Biochemist: The target is a putative ATP-dependent zinc protease domain-containing protein from Methylococcaceae: MKLHRIGIAFLLGLVSAVSSAGDAPKPRDKVVMGWLESVFLLPWNLRLTAKLDTGAKTSALHSDNIQRFNRDGREWVRFTLESEDDDKTVVVERPLERTVYIKERHKGSSKREVVTLTLCKNGREYQTEFTLVDRSNFNYPLLLGRSFLSDVAVVDAGETFVFKAEGDPCNQRGKGSATPVPSPADGRR

The starting design is a 67-residue minibinder: QPFSLMRARRRFDRARRRLLGGREEEPRPRRLYNDFLRDFDALGDDAPADAVYALMDRYYRRFRRLA

Co-folded model of the target and the binder:
């Protein structure tokens, strides 16, 4: 005699703990920005107009009176920033990250100091590198290159100042965390 | 003082903001400002001071009509 036992097995599903968390690249959270935007440099809350330039590799910041000096066995840079909103200036001192040579099509190479600064944009704080340069013969004091943009923004070539400037310093304290954005050693304007 | 494109634009932007008195984000002033920015960018680096001032004067008159 054949005994057919049809047991209804409760498949307690083996919850496979797939260890893919933290190993795979996460979806990128880029923000659509205009080709011109306001940013704020911390801690001075200095508002600057930035050109978001996908044709440039490195970021560049208009600076005056760029001087290197030694402090406690480390090389530093002193430089002056101009406010856009009034005629005030700010003297800034930062550690020198390095010196780079930037090829200029009609002028040969120029030497530029690289520093790290913190900026606010859209309520978020970013630490990123800037080459220091006299940009007085350019339209805008700050150029944000691909080293910053590649993980941060999609640039809308038809829009400007998508994010309002007033009040930002990272939405008035305690919002957002610093998001380091590496800059390449060499660069293009 | 030597001519500076960066500082000339900065002075124009301050004058525009004073003229509009908080209305900069209204649709017509905003469109006009985008038109100015495109024309100003098209002048390129090292644009001559006379061309820059002529452009700014033309647009300042247009902003004044919106004020």
């Amino acid at each position: 005699m054949k005994l057919h036992r049809i047991g209804i097995a409760f498949l307690l599903g083996l919850v496979s703990a797939v260890s893919s968390a933290g190993d795979a690249p996460k979806p990128r959270d880029k923000v659509v920005m205009g080709w011109l935007e306001s940013v704020f440099l911390l801690p001075w809350n200095l508002r600057l107009t930035a050109k978001l330039d996908t044709g440039a590799k490195t970021s560049a910041l208009h600076s005056d009176n760029i001087q290197r000096f030694n402090r406690d066995g480390r090389e530093w840079v002193r430089f002056t920033l101009e406010s856009e909103d009034d005629d005030k200036t700010v003297v800034v001192e930062r550690p020198l990250e390095r010196t780079v040579y930037i090829k200029e099509r009609h002028k040969g190479s120029s030497k530029r100091e690289v520093v790290t600064l913190t900026l606010c944009k859209n309520g978020r704080e970013y630490q990123t590198e800037f080459t220091l340069v006299d940009r007085s013969n350019f339209n805008y004091p700050l150029l944000l290159g691909r080293s910053f943009l590649s993980d941060v923004a999609v640039v809308d070539a038809g829009e400007t100042f998508v994010f309002k400037a007033e009040g930002d310093p990272c939405n008035q304290r305690g919002k957002g965390s610093a998001t380091p954005v590496p800059s390449p050693a060499d660069g293009r304007r | 003082q030597p001519f500076s494109l960066m500082r000339a634009r900065r002075r124009f932007d301050r004058a525009r903001r004073r003229l509009l008195g908080g209305r900069e984000e209204e649709p017509r002033p905003r469109r006009l400002y985008n038109d100015f920015l495109r024309d100003f960018d098209a002048l390129g680096d090292d644009a001559p001071a006379d061309a820059v001032y002529a452009l700014m004067d033309r647009y300042y008159r247009r902003f004044r009509r919106l004020a």

What is the site like?

Structural biologist: It is mostly loops. The target offers an acidic stretch from Glu82 to Asp87, a polar and aromatic segment from Ser136 to Pro141, and a patch around Trp35, Thr160 and Phe161. The binder's first two helices and nearby loops cover these. All the structures and binding effects we discuss are computed, not measured.

Biochemist: What does alanine in place of the binder's Arg17 do?

Structural biologist: Predicted binding is about unchanged, so the start remains the running best. Arg17, in helix 1, sits near the target's like-charged Arg47. Alanine makes no lasting contact, and binder Ser4 stops packing against target Ser136. Removing the possible repulsion brings no net benefit.

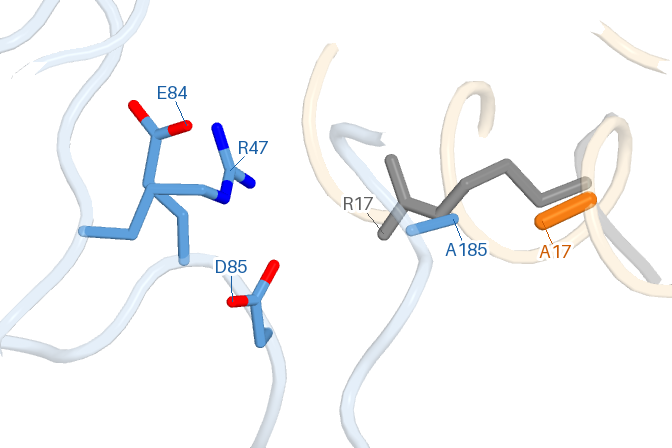
Alanine in place of Arg17 near target Arg47, Glu84 and Asp85, with the old side chain gray, the new orange and target residues blue. Only one of the repeated predictions is pictured each time, with dashes for its possible hydrogen bonds; a bond that most other predictions lack is treated as absent in the text.

Biochemist: And methionine in place of Glu25, with aspartate in place of Ala47?

Structural biologist: The pair is predicted to impair binding. Both are loop positions: Glu25 forms a salt bridge with target Lys164, while Ala47 has no stable contact. The variant cannot be placed reliably on the target, and neither mutation can be singled out.

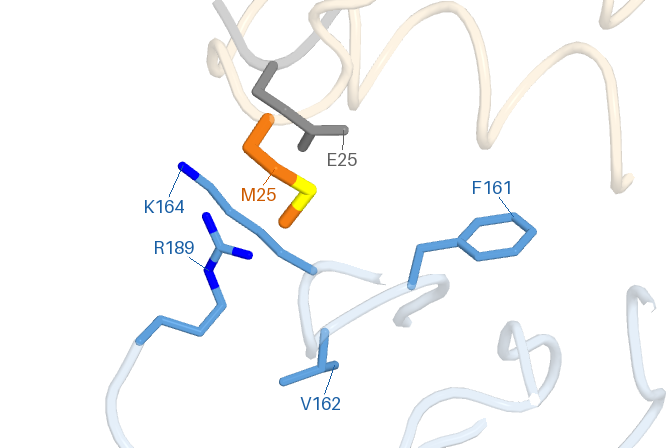
Methionine in place of Glu25, with target Phe161, Val162 and Lys164.

Biochemist: What about valine in place of Asp41?

Structural biologist: This step is also predicted to impair binding. Asp41, in helix 2, rests against target Trp35 and pairs with target Lys51. With valine, no dependable binding arrangement emerges, perhaps because the lysine loses its charge partner.

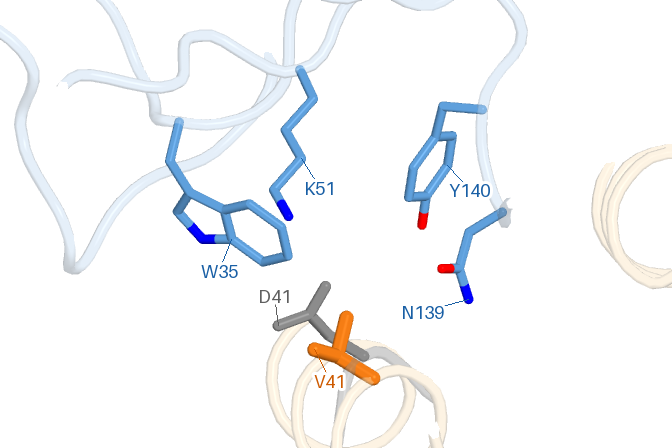
Valine in place of Asp41, with target Trp35 and Lys51.

Biochemist: How does glutamine in place of Asn34 fare?

Structural biologist: It is predicted to improve binding and joins the running best. Either amide hydrogen-bonds from helix 2 to target Thr160. Elsewhere, binder Leu5 gains packing against target Asn139, and binder Glu25 loses its salt bridge. The contacts offer no clear explanation, though glutamine generally suits helices better.

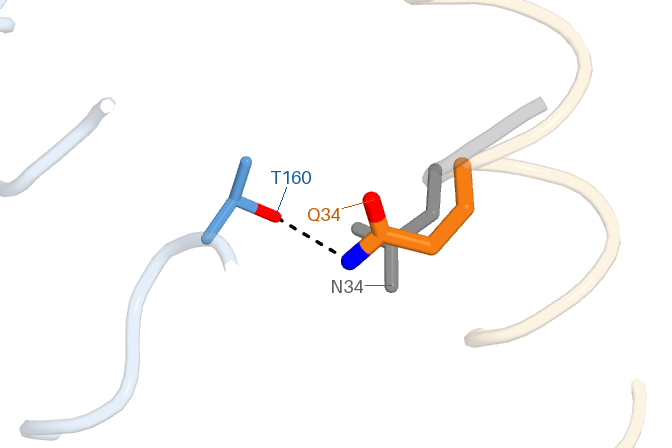
Glutamine in place of Asn34, with target Thr160.

Biochemist: Suppose we have methionine in place of Arg9 and lysine in place of Arg10?

Structural biologist: Together they are predicted to impair binding severely. From helix 1, Arg9 lies against target Thr49 and Tyr140, pairs with Glu84 and hydrogen-bonds to the Asn139 backbone. Arg10 pairs with target Glu82, bonds to the Ser83 backbone and touches Glu84. The variant has no trustworthy placement, and this step cannot separate the mutations.

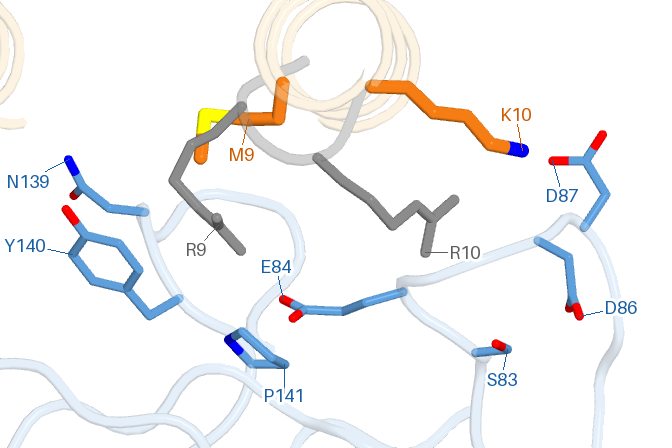
Methionine in place of Arg9 and lysine in place of Arg10, overlaid on the earlier pose near target Ser83, Glu84 and Tyr140.

Biochemist: What happens with lysine in place of Arg7?

Structural biologist: Expected binding stays much the same, and arginine is retained. This helix 1 residue forms salt bridges with target Asp64 and Glu82, whereas lysine only grazes Glu82. Those bridges apparently contribute little overall.

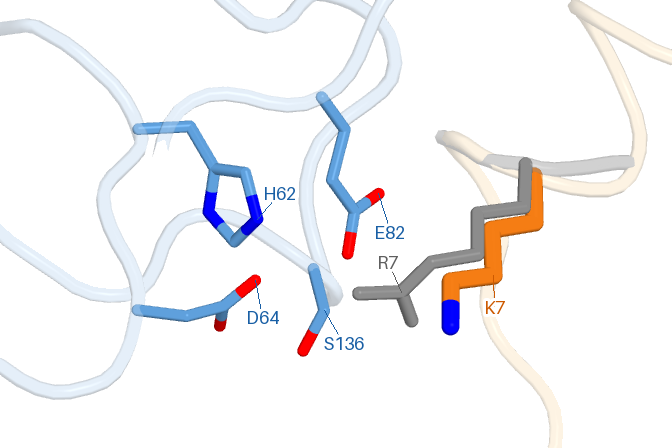
Lysine in place of Arg7, with target Asp64 and Glu82.

Biochemist: And phenylalanine in place of Tyr33?

Structural biologist: No real change is predicted, so tyrosine stays. Either ring reaches from helix 2 to target Phe161, suggesting that the hydroxyl is dispensable. The variant also brings binder Asp13 near the target's like-charged Glu84.

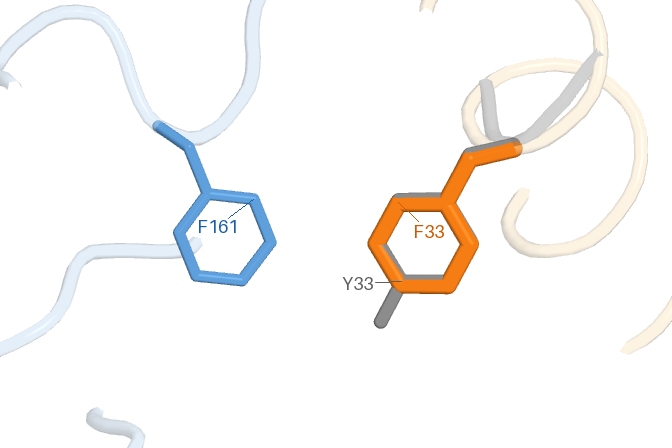
Phenylalanine in place of Tyr33 beside target Phe161, with the old binder overlaid on the new pose.

Biochemist: What comes of tryptophan in place of Asp45?

Structural biologist: Modelled binding holds level, and the mutation is set aside. The loop aspartate sits against target Phe138, while tryptophan merely brushes target Asn137. A larger side chain does not automatically pack more extensively.

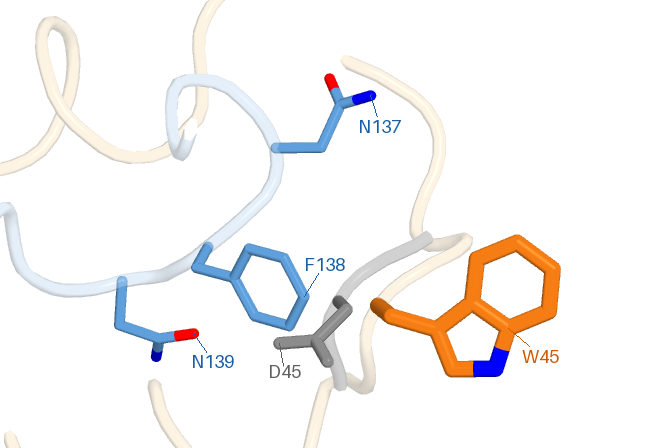
Tryptophan in place of Asp45, with target Asn137, Phe138 and Asn139.

Biochemist: What about methionine in place of Arg9 alone?

Structural biologist: That is predicted to impair binding greatly, again leaving no reliable placement. Methionine is long enough to pack, but cannot reproduce the salt bridge to target Glu84 or the hydrogen bond to the Asn139 backbone, so arginine's charged tip probably matters. This mutation could account for the earlier pair's result, leaving the effect of lysine at position 10 unknown.

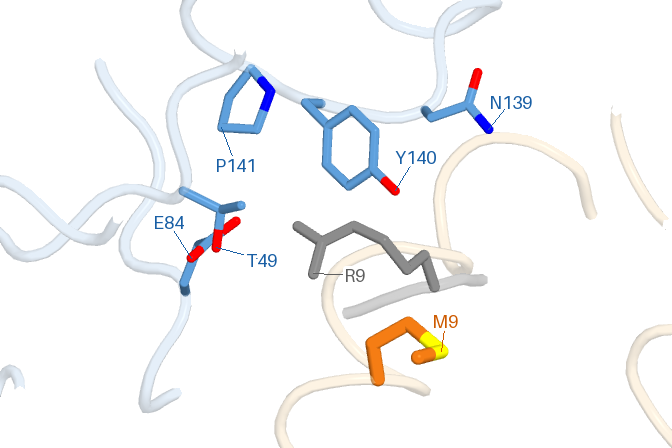
Methionine in place of Arg9, overlaid on the earlier pose near target Thr49, Glu84, Asn139 and Tyr140.

Biochemist: How about threonine in place of Phe3?

Structural biologist: The prediction is impaired binding. Phe3, in the opening loop, only skims target Asn137, and threonine keeps no contact. Binder Met6 also loses its packing and backbone bond with target Ser136, and binder Arg14 its bond to the target's Asp86 backbone. The ring may help position its neighbours.

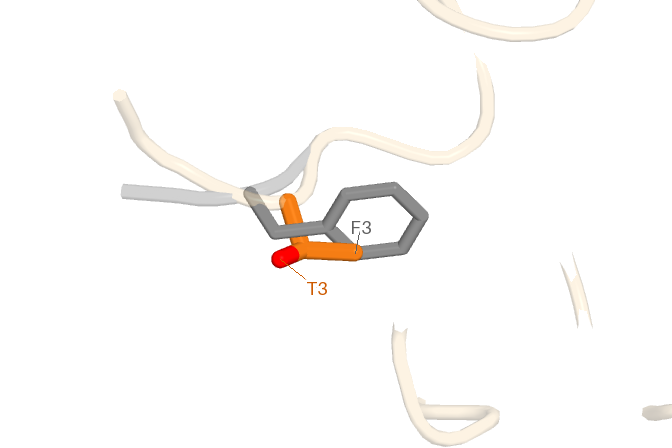
Threonine in place of the binder's Phe3.

Biochemist: And proline in place of Leu5?

Structural biologist: This step is predicted to improve binding greatly, giving a new running best. At the start of helix 1, leucine contacts target Asn137, Phe138 and Asn139 and makes a backbone hydrogen bond with Ser136. Proline keeps only the packing against Asn137 and Phe138. Binder Met6 loses its own backbone bond to Ser136 but gains contact with target Tyr140. Proline often suits a helix's first turn, and its rigidity may hold this segment in a shape that fits the target loop.

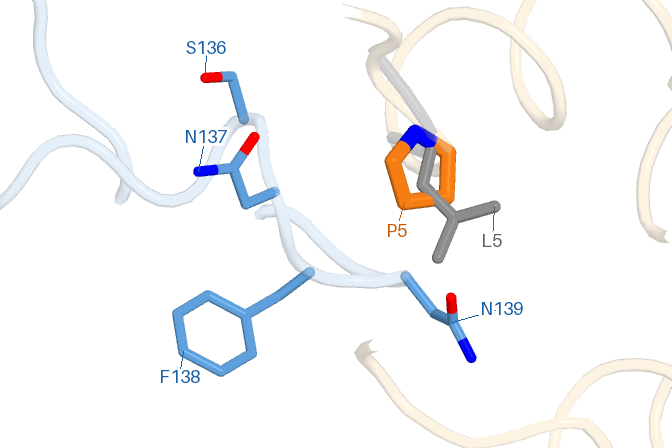
Proline in place of Leu5, with target Ser136 through Asn139.

Biochemist: What does serine in place of Phe3 do?

Structural biologist: It is predicted to impair binding. Serine lightly touches target Ser136 and Asn137, much as phenylalanine touches Asn137, so direct contacts explain little. Both small polar replacements fall short, hinting that bulk or hydrophobicity helps here.

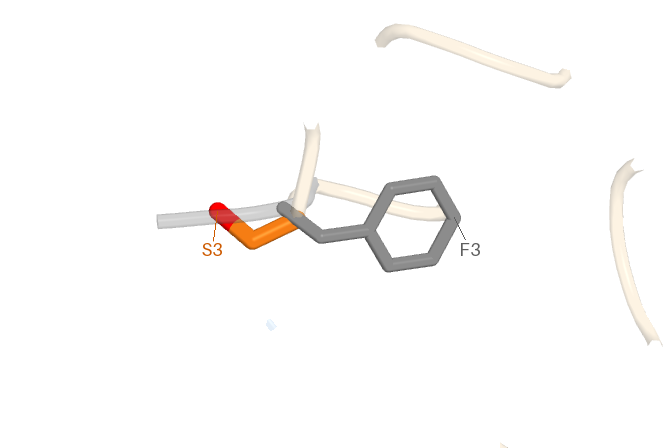
Serine in place of the binder's Phe3.

Biochemist: What about serine in place of Pro5, with phenylalanine in place of Met6?

Structural biologist: A large impairment is predicted, with no convincing placement on the target. In the running best, Pro5 meets target Asn137 and Phe138, while Met6 nestles among target His62, Ser136, Tyr140 and Pro141. A rigid ring may fit there poorly, and serine may loosen the helix start, but their effects cannot be separated.

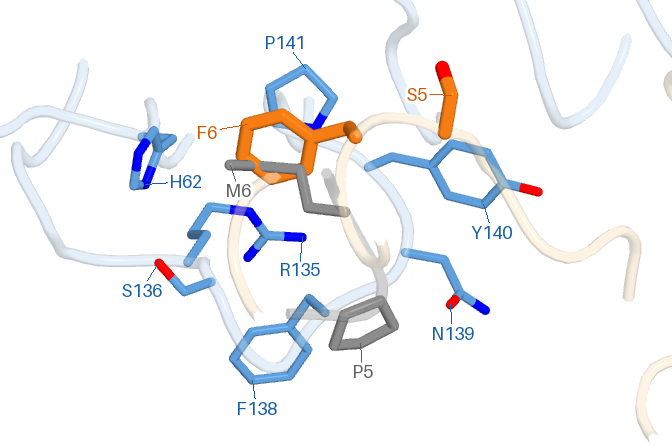
Serine in place of Pro5 and phenylalanine in place of Met6, with target His62, Ser136, Phe138, Tyr140 and Pro141.

Biochemist: And glycine in place of Asp46, with proline in place of Ala51?

Structural biologist: These are predicted to improve binding, and both are carried forward. Neither original residue has a persistent target contact, nor does Pro51 in helix 3. In the loop, however, Gly46, Gly44 and Asp45 all gain hydrogen bonds to target Asn139. Asp45 takes over the salt bridge to target Lys51 from binder Asp41, while binder Gln34 loses its bond to target Thr160. Glycine may let the loop bend closer and proline may steady helix 3, but neither earns the credit alone.

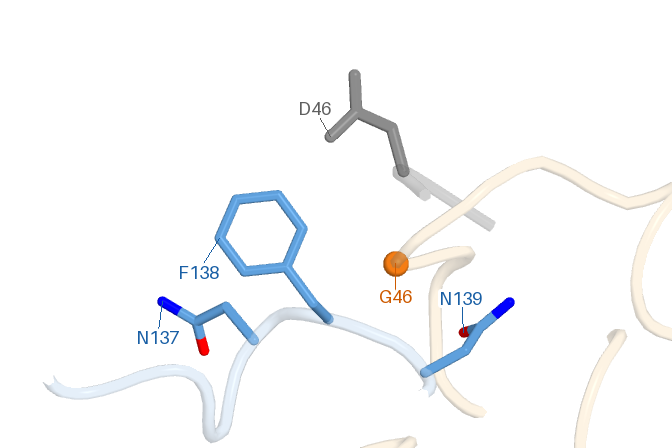
Glycine in place of Asp46 near target Asn137, Phe138 and Asn139, with the old binder overlaid on the new pose.

Biochemist: How does histidine in place of Arg17 fare?

Structural biologist: Computed binding hardly moves, so arginine remains. Here Arg17 pairs with target Asp85 while still lying near Arg47. Histidine has neither contact, and binder Gly44 loses its bond to target Asn139. Lost attraction and relieved repulsion may roughly cancel.

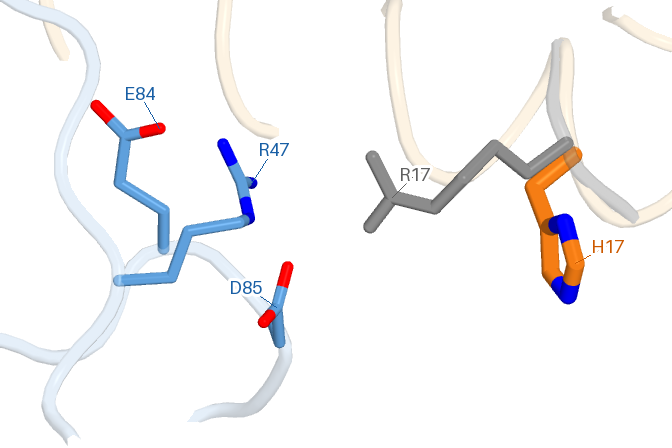
Histidine in place of Arg17, with target Arg47, Glu84 and Asp85.

Biochemist: Which design ranks highest overall?

Structural biologist: The one carrying Pro5, Gln34, Gly46 and Pro51, which has a confidently modelled interface and is predicted to bind far better than the start: QPFSPMRARRRFDRARRRLLGGREEEPRPRRLYQDFLRDFDALGDGAPADPVYALMDRYYRRFRRLA

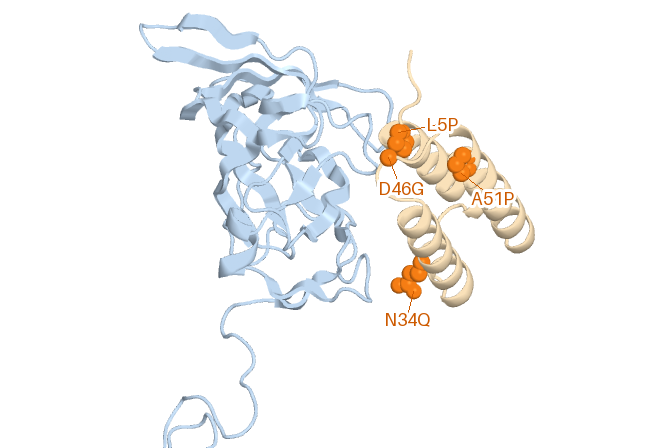
The whole final complex, with the target pale blue, the binder pale orange and side chains that differ from the start as orange spheres.

Biochemist: So what does this target want from a binder?

Structural biologist: The predictions favor gripping the target's Ser136 to Pro141 loop with proline at binder position 5, methionine beside it at 6, and arginine at 9, which also reaches target Glu84. Binder Arg10 and Arg14 meet the acidic stretch, although neither is tested alone. Helix 2 does well with glutamine at 34, an aromatic ring at 33 and aspartate at 41, with Leu37 and Phe40 supplying packing. Gly46 and Pro51 together favor a loop that hydrogen-bonds to target Asn139.

Positions 7, 17 and 45 tolerate the replacements tried, though 45 is tested only before its loop gains those bonds. The predictions argue against small polar residues at 3, valine at 41, and methionine at 25 combined with aspartate at 47. They weigh most heavily against methionine at 9, and against serine at 5 combined with phenylalanine at 6.